# Nanobody mutations at the interface with a C-type lysozyme inhibitor domain-containing protein

Target, from Pseudoalteromonas phenolica: MKKLALTLALCLVSITSVQAKVVTCEDKIDSITVQPNNDVWIWFEYEDTAKLKANHSRRYELLGRAYIAMANKETVRFKIDNGELRSTKCHDLDTGFSTLIDIVN

Starting nanobody, numbered sequentially like the target: QVQLQESGGGLVQAGGSLRLSCAASGSSSTFFQMGWYRQAPGKQREFVAISAGGKAKYAGSVKGRFTISRDNAKNTVYLQMNSLEPEDTAVYYCNVLLLLVWYWGQGTQVTVSA

Predicted structure:
């Protein structure tokens, strides 16, 4: 009895999902600007700019919270993705953008 | 009613510099946001620089080489482009946002030869 064992070597290419480096920050909103691609840039008093993407599932909720906080001059707690900046800091980000994940009450 | 006119484009050798200007007419209001975008052949228009709220932002590919500035009395935005590279070759557009409406210029060609 000859058994041909066909050993299929499955080379699994592990595609690690990019994990967001989520940082929680606090600041006051200085201004809010809409970009031509409909992204919203939130400019903070001290922190660098956070981008609310046009396709964010909670875009209008977060935009509404941002406008109210700006109008009331409230300090907001917010979560950003700092992956491109390789930093856990909320300020001193000279050249990049942070992606806004959430505004936390 | 707002009209934008870019100027200052041209042909320059790699390592050279150009200064782009964009004058806005048809409004006496200062613009909160003025910016520069570019489009290379076969590519989508991409962000270059923006001036808003006394701050500036730059695309990563131009940071440290390009400087945006503005003269609010003339409703004019400038882009100083230093250390130009062939990859900077594109049509450069300025834009402004006024009352939720985007206005674009017609563009100025920048060509950087090796």
């Amino acid at each position: 009895m000859k058994k041909l064992a066909l050993t299929l070597a499955l080379c699994l290419v592990s595609i690690t999902s990019v994990q967001a480096k989520v940082v929680t920050c606090e600041d006051k909103i200085d201004s809010i600007t809409v970009q031509p691609n409909n992204d919203v840039w939130i400019w903070f008093e001290y922190e660098d700019t956070a981008k609310l993407k046009a396709n964010h599932s909670r875009r209008y909720e977060l935009l509404g919270r941002a406008y109210i906080a700006m109008a009331n001059k409230e300090t907001v707690r917010f979560k950003i993705d700092n992956g491109e900046l390789r930093s856990t800091k909320c300020h001193d980000l000279d050249t990049g953008f942070s992606t806004l994940i959430d505004i936390v009450n | 009613q707002v009209q934008l006119q870019e100027s200052g484009g041209g042909l320059v050798q790699a390592g050279g510099s150009l200064r782009l200007s964009c004058a806005a007419s048809g409004s006496s209001s200062t613009f909160f946001q003025m910016g520069w975008y570019r489009q290379a052949p076969g590519k989508q228009r991409e962000f270059v620089a923006i001036s808003a709220g006394g701050k500036a932002k730059y695309a990563g590919s131009v940071k440290g080489r390009f400087t945006i500035s503005r003269d609010n009395a003339k409703n004019t935005v400038y882009l100083q482009m230093n250390s130009l590279e062939p990859e900077d070759t594109a049509v450069y557009y300025c834009n402004v946002l006024l009352l939720l409406v985007w206005y674009w210029g017609q563009g100025t060609q920048v060509t950087v030869s090796a």

All structures were modelled, and every statement about binding is a prediction drawn from those models rather than a measurement.

## F32Y, I50L, G53S and L97V

Together, these mutations left predicted binding unchanged. In CDR1, F32 had rested against target S31 and T33, whereas tyrosine only grazed I32. In CDR2, I50 had lain against target W41 and W43, whereas leucine met T33. G53S and L97V removed marginal contacts with target D30 and V34, respectively. The starting sequence remained the working design.

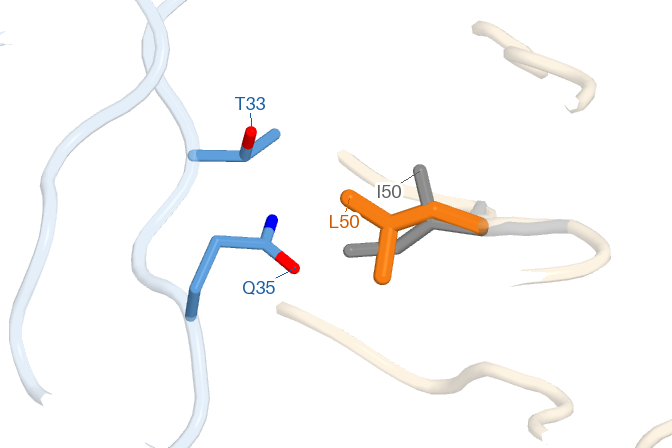
I50L near target T33 and Q35, with the old binder laid onto the new pose, the old side chain gray, the new one orange and target residues blue. Only one of the repeated predictions is pictured each time, with dashes for its possible hydrogen bonds; some don't hold up in repeat predictions, and the text doesn't count them.

## I50P

Predicted binding was also unchanged with I50P. Proline kept the contact with target W41 but not W43, suggesting that this position did not need to reach both tryptophans. The mutation was not retained.

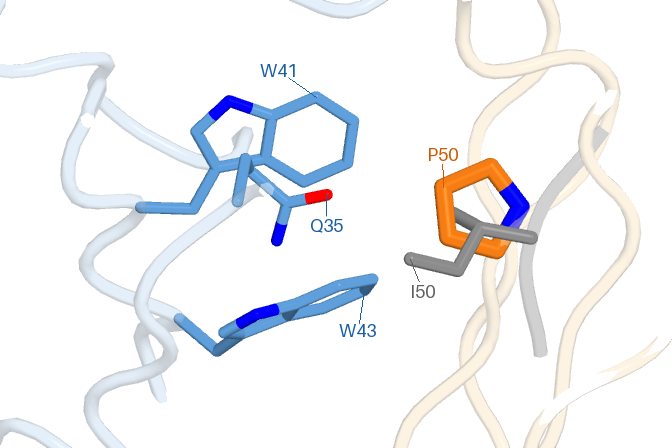
I50P with target Q35, W41 and W43.

## Q33M

Q33M, in CDR1, made no appreciable difference to predicted binding. Glutamine had touched target T33, and the flexible, nonpolar methionine reached W43 as well. Elsewhere, binder K57 gained a salt bridge to target D48, and binder K63 and W102 gained hydrogen bonds to the target backbone. These additions brought no net benefit, and glutamine stayed.

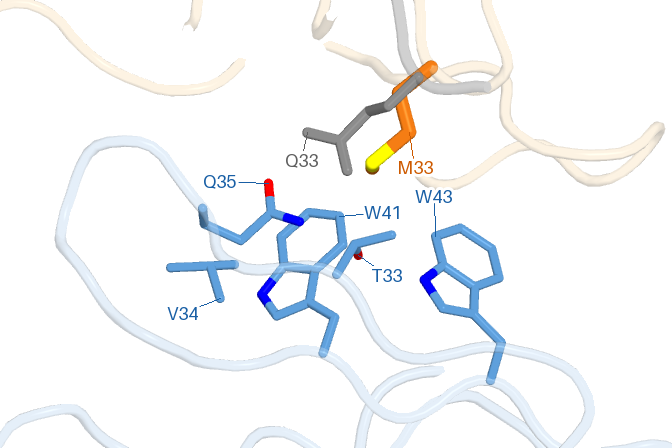
Q33M with target T33, V34, Q35, W41 and W43.

## I50W

I50W reduced predicted binding and was discarded. Isoleucine had fitted against target W41 and W43, but the tryptophan variant could not be placed reliably. Its large indole ring may have been too bulky for the space.

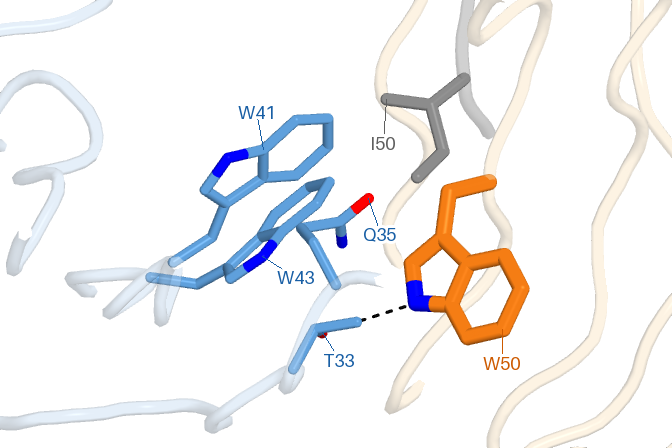
I50W with target T33, Q35, W41 and W43.

## Y58D

With Y58D, in CDR2, predicted binding stayed about the same. Neither tyrosine nor aspartate contacted the target consistently, which may explain why exchanging a ring for a negative charge mattered little. The working design was kept.

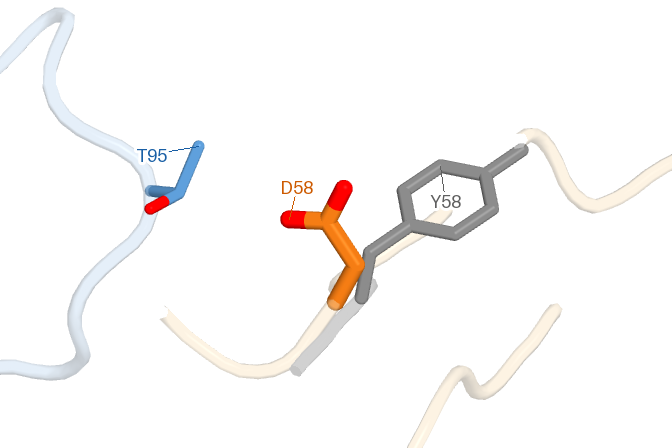
Y58D with target T95.

## A52T

A52T, in CDR2, greatly improved predicted binding and gave a new working design. Alanine had only brushed target T33 and W43, whereas threonine sat against T33, perhaps because its branched side chain filled a small gap.

The pose also shifted. Binder I50 moved from the two target tryptophans to T33, framework F47 gained contact with target W43, and binder K55 lost it. Binder K57 formed a salt bridge with target D30. The benefit may therefore have come from the whole rearrangement.

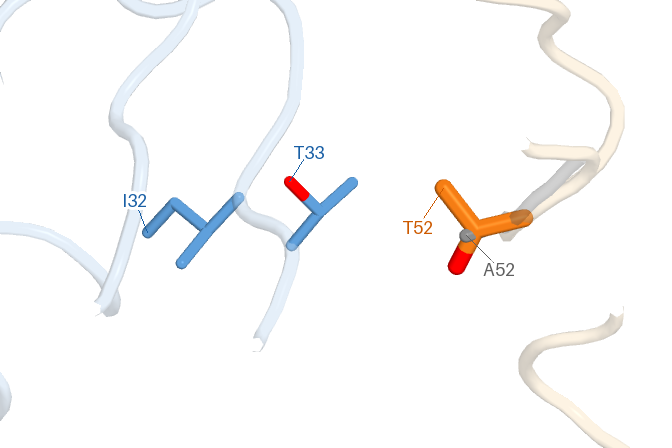
A52T with target I32 and T33, the old binder laid onto the new pose.

## I50Y, K55V, K57N and Y58W

Predicted binding was sharply reduced by this set of CDR2 mutations, and none was kept. No dependable pose emerged. Both lysines had formed salt bridges with target D30, I50 had touched target T33, and Y58 had lain at the margin. Lost charge pairing and added bulk were both plausible causes, but could not be separated.

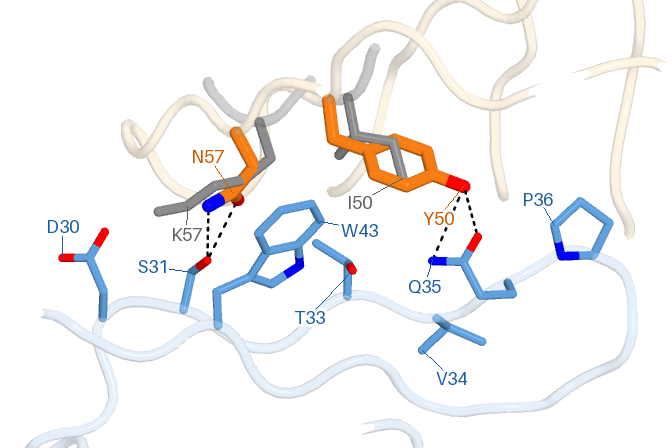
I50Y and K57N with target D30, S31, T33, V34, Q35, P36 and W43.

## T30S, F32W, K57H and Y58F

This combination improved predicted binding and became the working design. The clearest change was at binder position 57: lysine had paired with target D30 and touched W43, while histidine kept W43 and lay against S31, forming a hydrogen bond to it. An imidazole ring can serve both a polar and an aromatic neighbour. Binder positions 30 and 32 had no consistent contacts before or after, and position 58 remained peripheral. No single mutation could be credited with the gain.

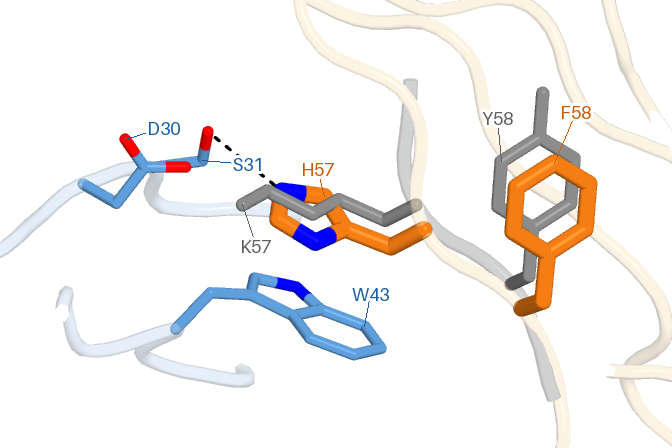
K57H and Y58F with target D30, S31 and W43.

## L97N

Predicted binding was reduced by L97N, in CDR3, so leucine stayed. It had made a hydrophobic contact with target V34, which the polar asparagine did not maintain. Binder H57 also stopped packing against target S31. A nonpolar partner appeared to suit V34 better.

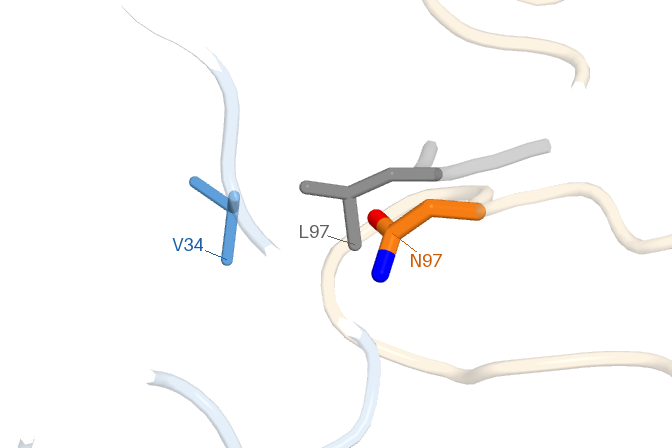
L97N with target V34.

## H57F

H57F markedly reduced predicted binding and was dropped. Phenylalanine still lay against target S31 and W43, but could not reproduce histidine's hydrogen bond to S31. A new hydrogen bond from binder K55 to the backbone of target D30 did not compensate. The comparison suggested that polarity mattered here in addition to ring packing.

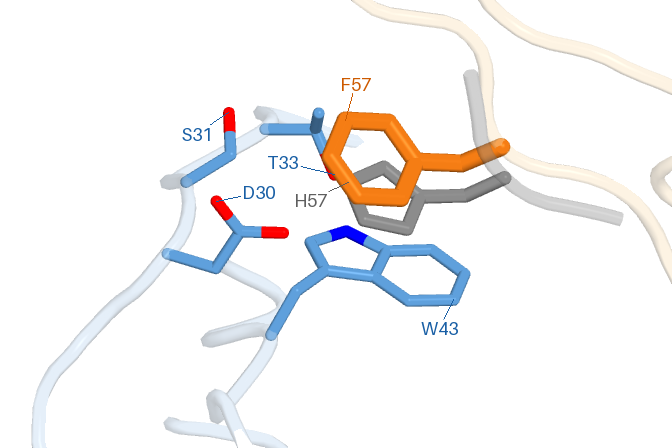
H57F with target D30, S31, T33 and W43.

## K55F

K55F left predicted binding essentially unchanged and was not adopted. Lysine's salt bridge to target D30 gave way to phenylalanine resting on D30 and S31, while binder H57 lost its packing against S31. Either the salt bridge contributed little or the new ring contacts offset its loss.

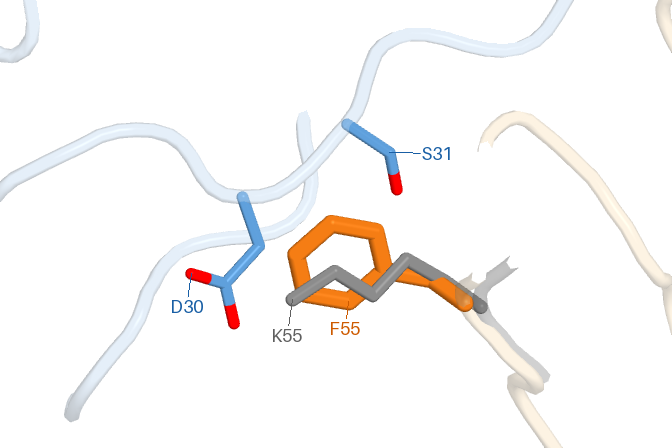
K55F with target D30 and S31.

## W102H

A large reduction in predicted binding followed W102H, in CDR3, and tryptophan was retained. It had spanned target V34, Q35 and P36, whereas the histidine variant had no reliable placement. The smaller, more polar ring probably covered this stretch less well.

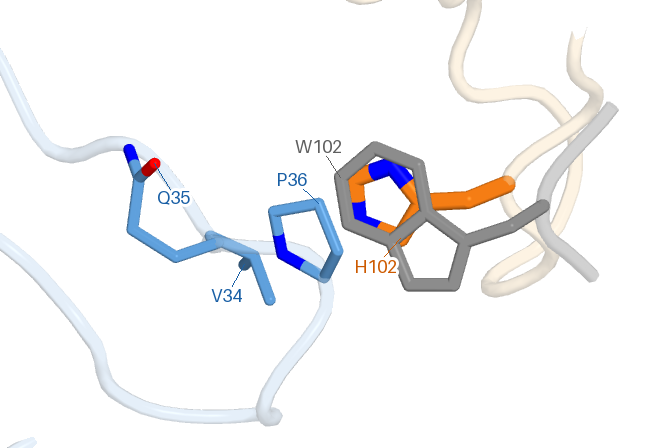
W102H with target V34, Q35 and P36, the variant laid onto the earlier design's pose.

## T52G

T52G reduced predicted binding and was not carried forward. With no side chain, glycine lost threonine's contact with target T33. Binder H57 and L97 also lost their packing against target S31 and V34, respectively. As with the earlier comparison to alanine, threonine seemed to help seat the surrounding interface.

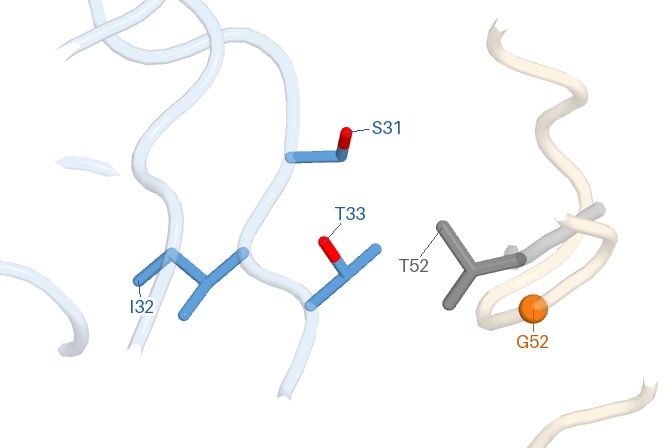
T52G with target S31, I32 and T33.

## S28I, H57P, F58Y and W102H

These mutations together reduced predicted binding, leaving the working design in place. P57 touched target T33 and W43 but lacked histidine's hydrogen bond to S31. H102 could be placed this time, contacting target Q35 and P36 and hydrogen bonding to the Q35 backbone, but it missed V34. Binder position 28 remained without consistent contacts, and 58 stayed marginal.

Binder T52 also lost target T33, and binder K55 exchanged its salt bridge for backbone hydrogen bonds with target D30 and S31. The individual effects could not be distinguished.

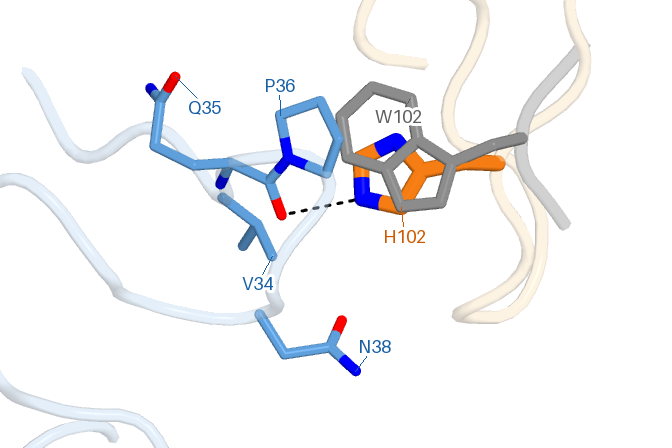
W102H with target V34, Q35, P36 and N38.

## N95P

With N95P, at the base of CDR3, predicted binding improved, and this became the working design. Asparagine and proline both only skimmed target P36, so local contacts did not explain the gain. Binder W32, however, now hydrogen bonded to the backbone of target I32 and lay against the helical residues Y67 and M70. Proline's restricted backbone may have favoured a loop arrangement that brought this tryptophan into reach.

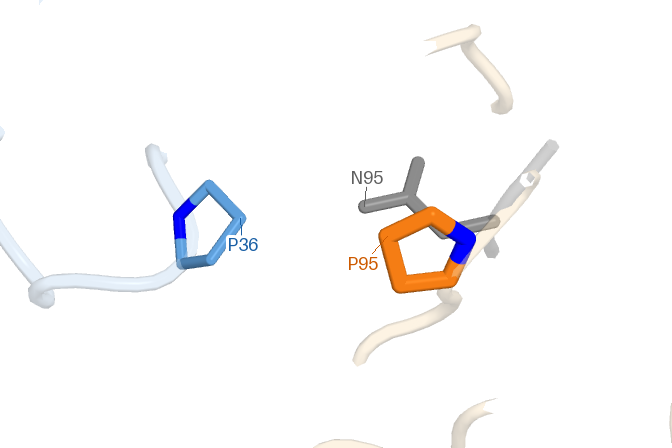
N95P with target P36.

## Q33Y, I50H, P95G and L97F

Predicted binding was greatly reduced with these mutations, which were not kept. The pose shifted. Binder Q33 had touched target T33 and V34 and hydrogen bonded to the V34 backbone, while tyrosine retained only T33. At binder position 50, histidine met target W43 instead of T33, and G95 lost proline's slight contact with target P36. F97 extended leucine's contact with target V34 to I32 and T33.

Binder W32 lost target I32, Y67 and M70. New hydrogen bonds from binder W32 and T52 to target D30, and from binder K55 to the target E45 backbone, did not compensate. Glycine's flexibility or the larger rings may have unsettled the fit.

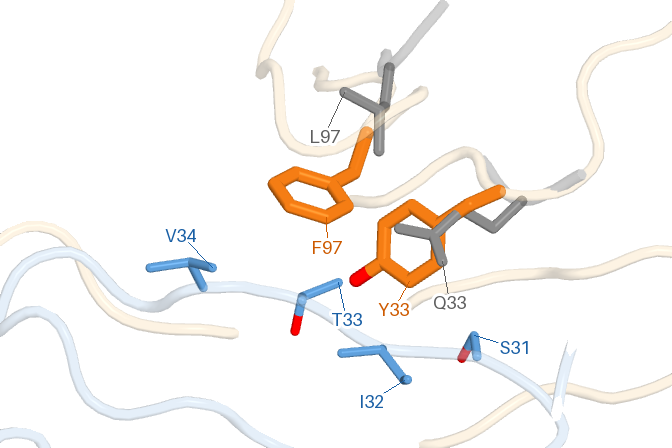
Q33Y and L97F with target S31, I32, T33 and V34, the old binder laid onto the new pose.

## The final design

The best design carried T30S, F32W, A52T, K57H, Y58F and N95P. Its predicted binding was greatly improved over the start, and its interface was modelled with confidence.

Final sequence: QVQLQESGGGLVQAGGSLRLSCAASGSSSSFWQMGWYRQAPGKQREFVAISTGGKAHFAGSVKGRFTISRDNAKNTVYLQMNSLEPEDTAVYYCPVLLLLVWYWGQGTQVTVSA

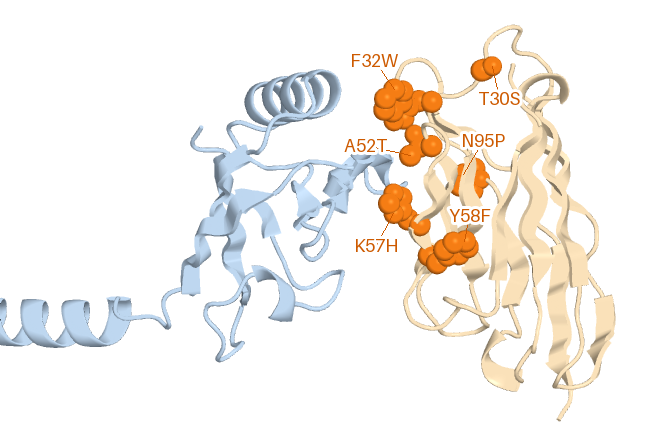
The final complex, with the target pale blue, the binder pale orange and side chains that differ from the start as orange spheres.

## What the target wants from a binder

The predictions favoured close coverage of target D30 through P36, together with W41 and W43. The best-supported binder choices were a small, branched threonine at 52 against target T33, histidine at 57 joining target S31 and W43, nonpolar leucine at 97 against target V34, and a broad tryptophan at 102 across target V34 to P36. Proline at 95 appeared to help indirectly, with binder W32 reaching the target helix.

Binder Q33 and Y37 supplied hydrogen bonds to target V34 and Q35, while binder F47 covered the target tryptophans and W104 met target P36. The three framework residues among these were never varied. Binder positions 55 and 58 tolerated very different side chains in the designs tested.

The predictions disfavoured tryptophan at binder position 50, glycine at 52, phenylalanine at 57, asparagine at 97 and histidine at 102. Extra contacts alone did not ensure better predicted binding, particularly when they displaced established ones.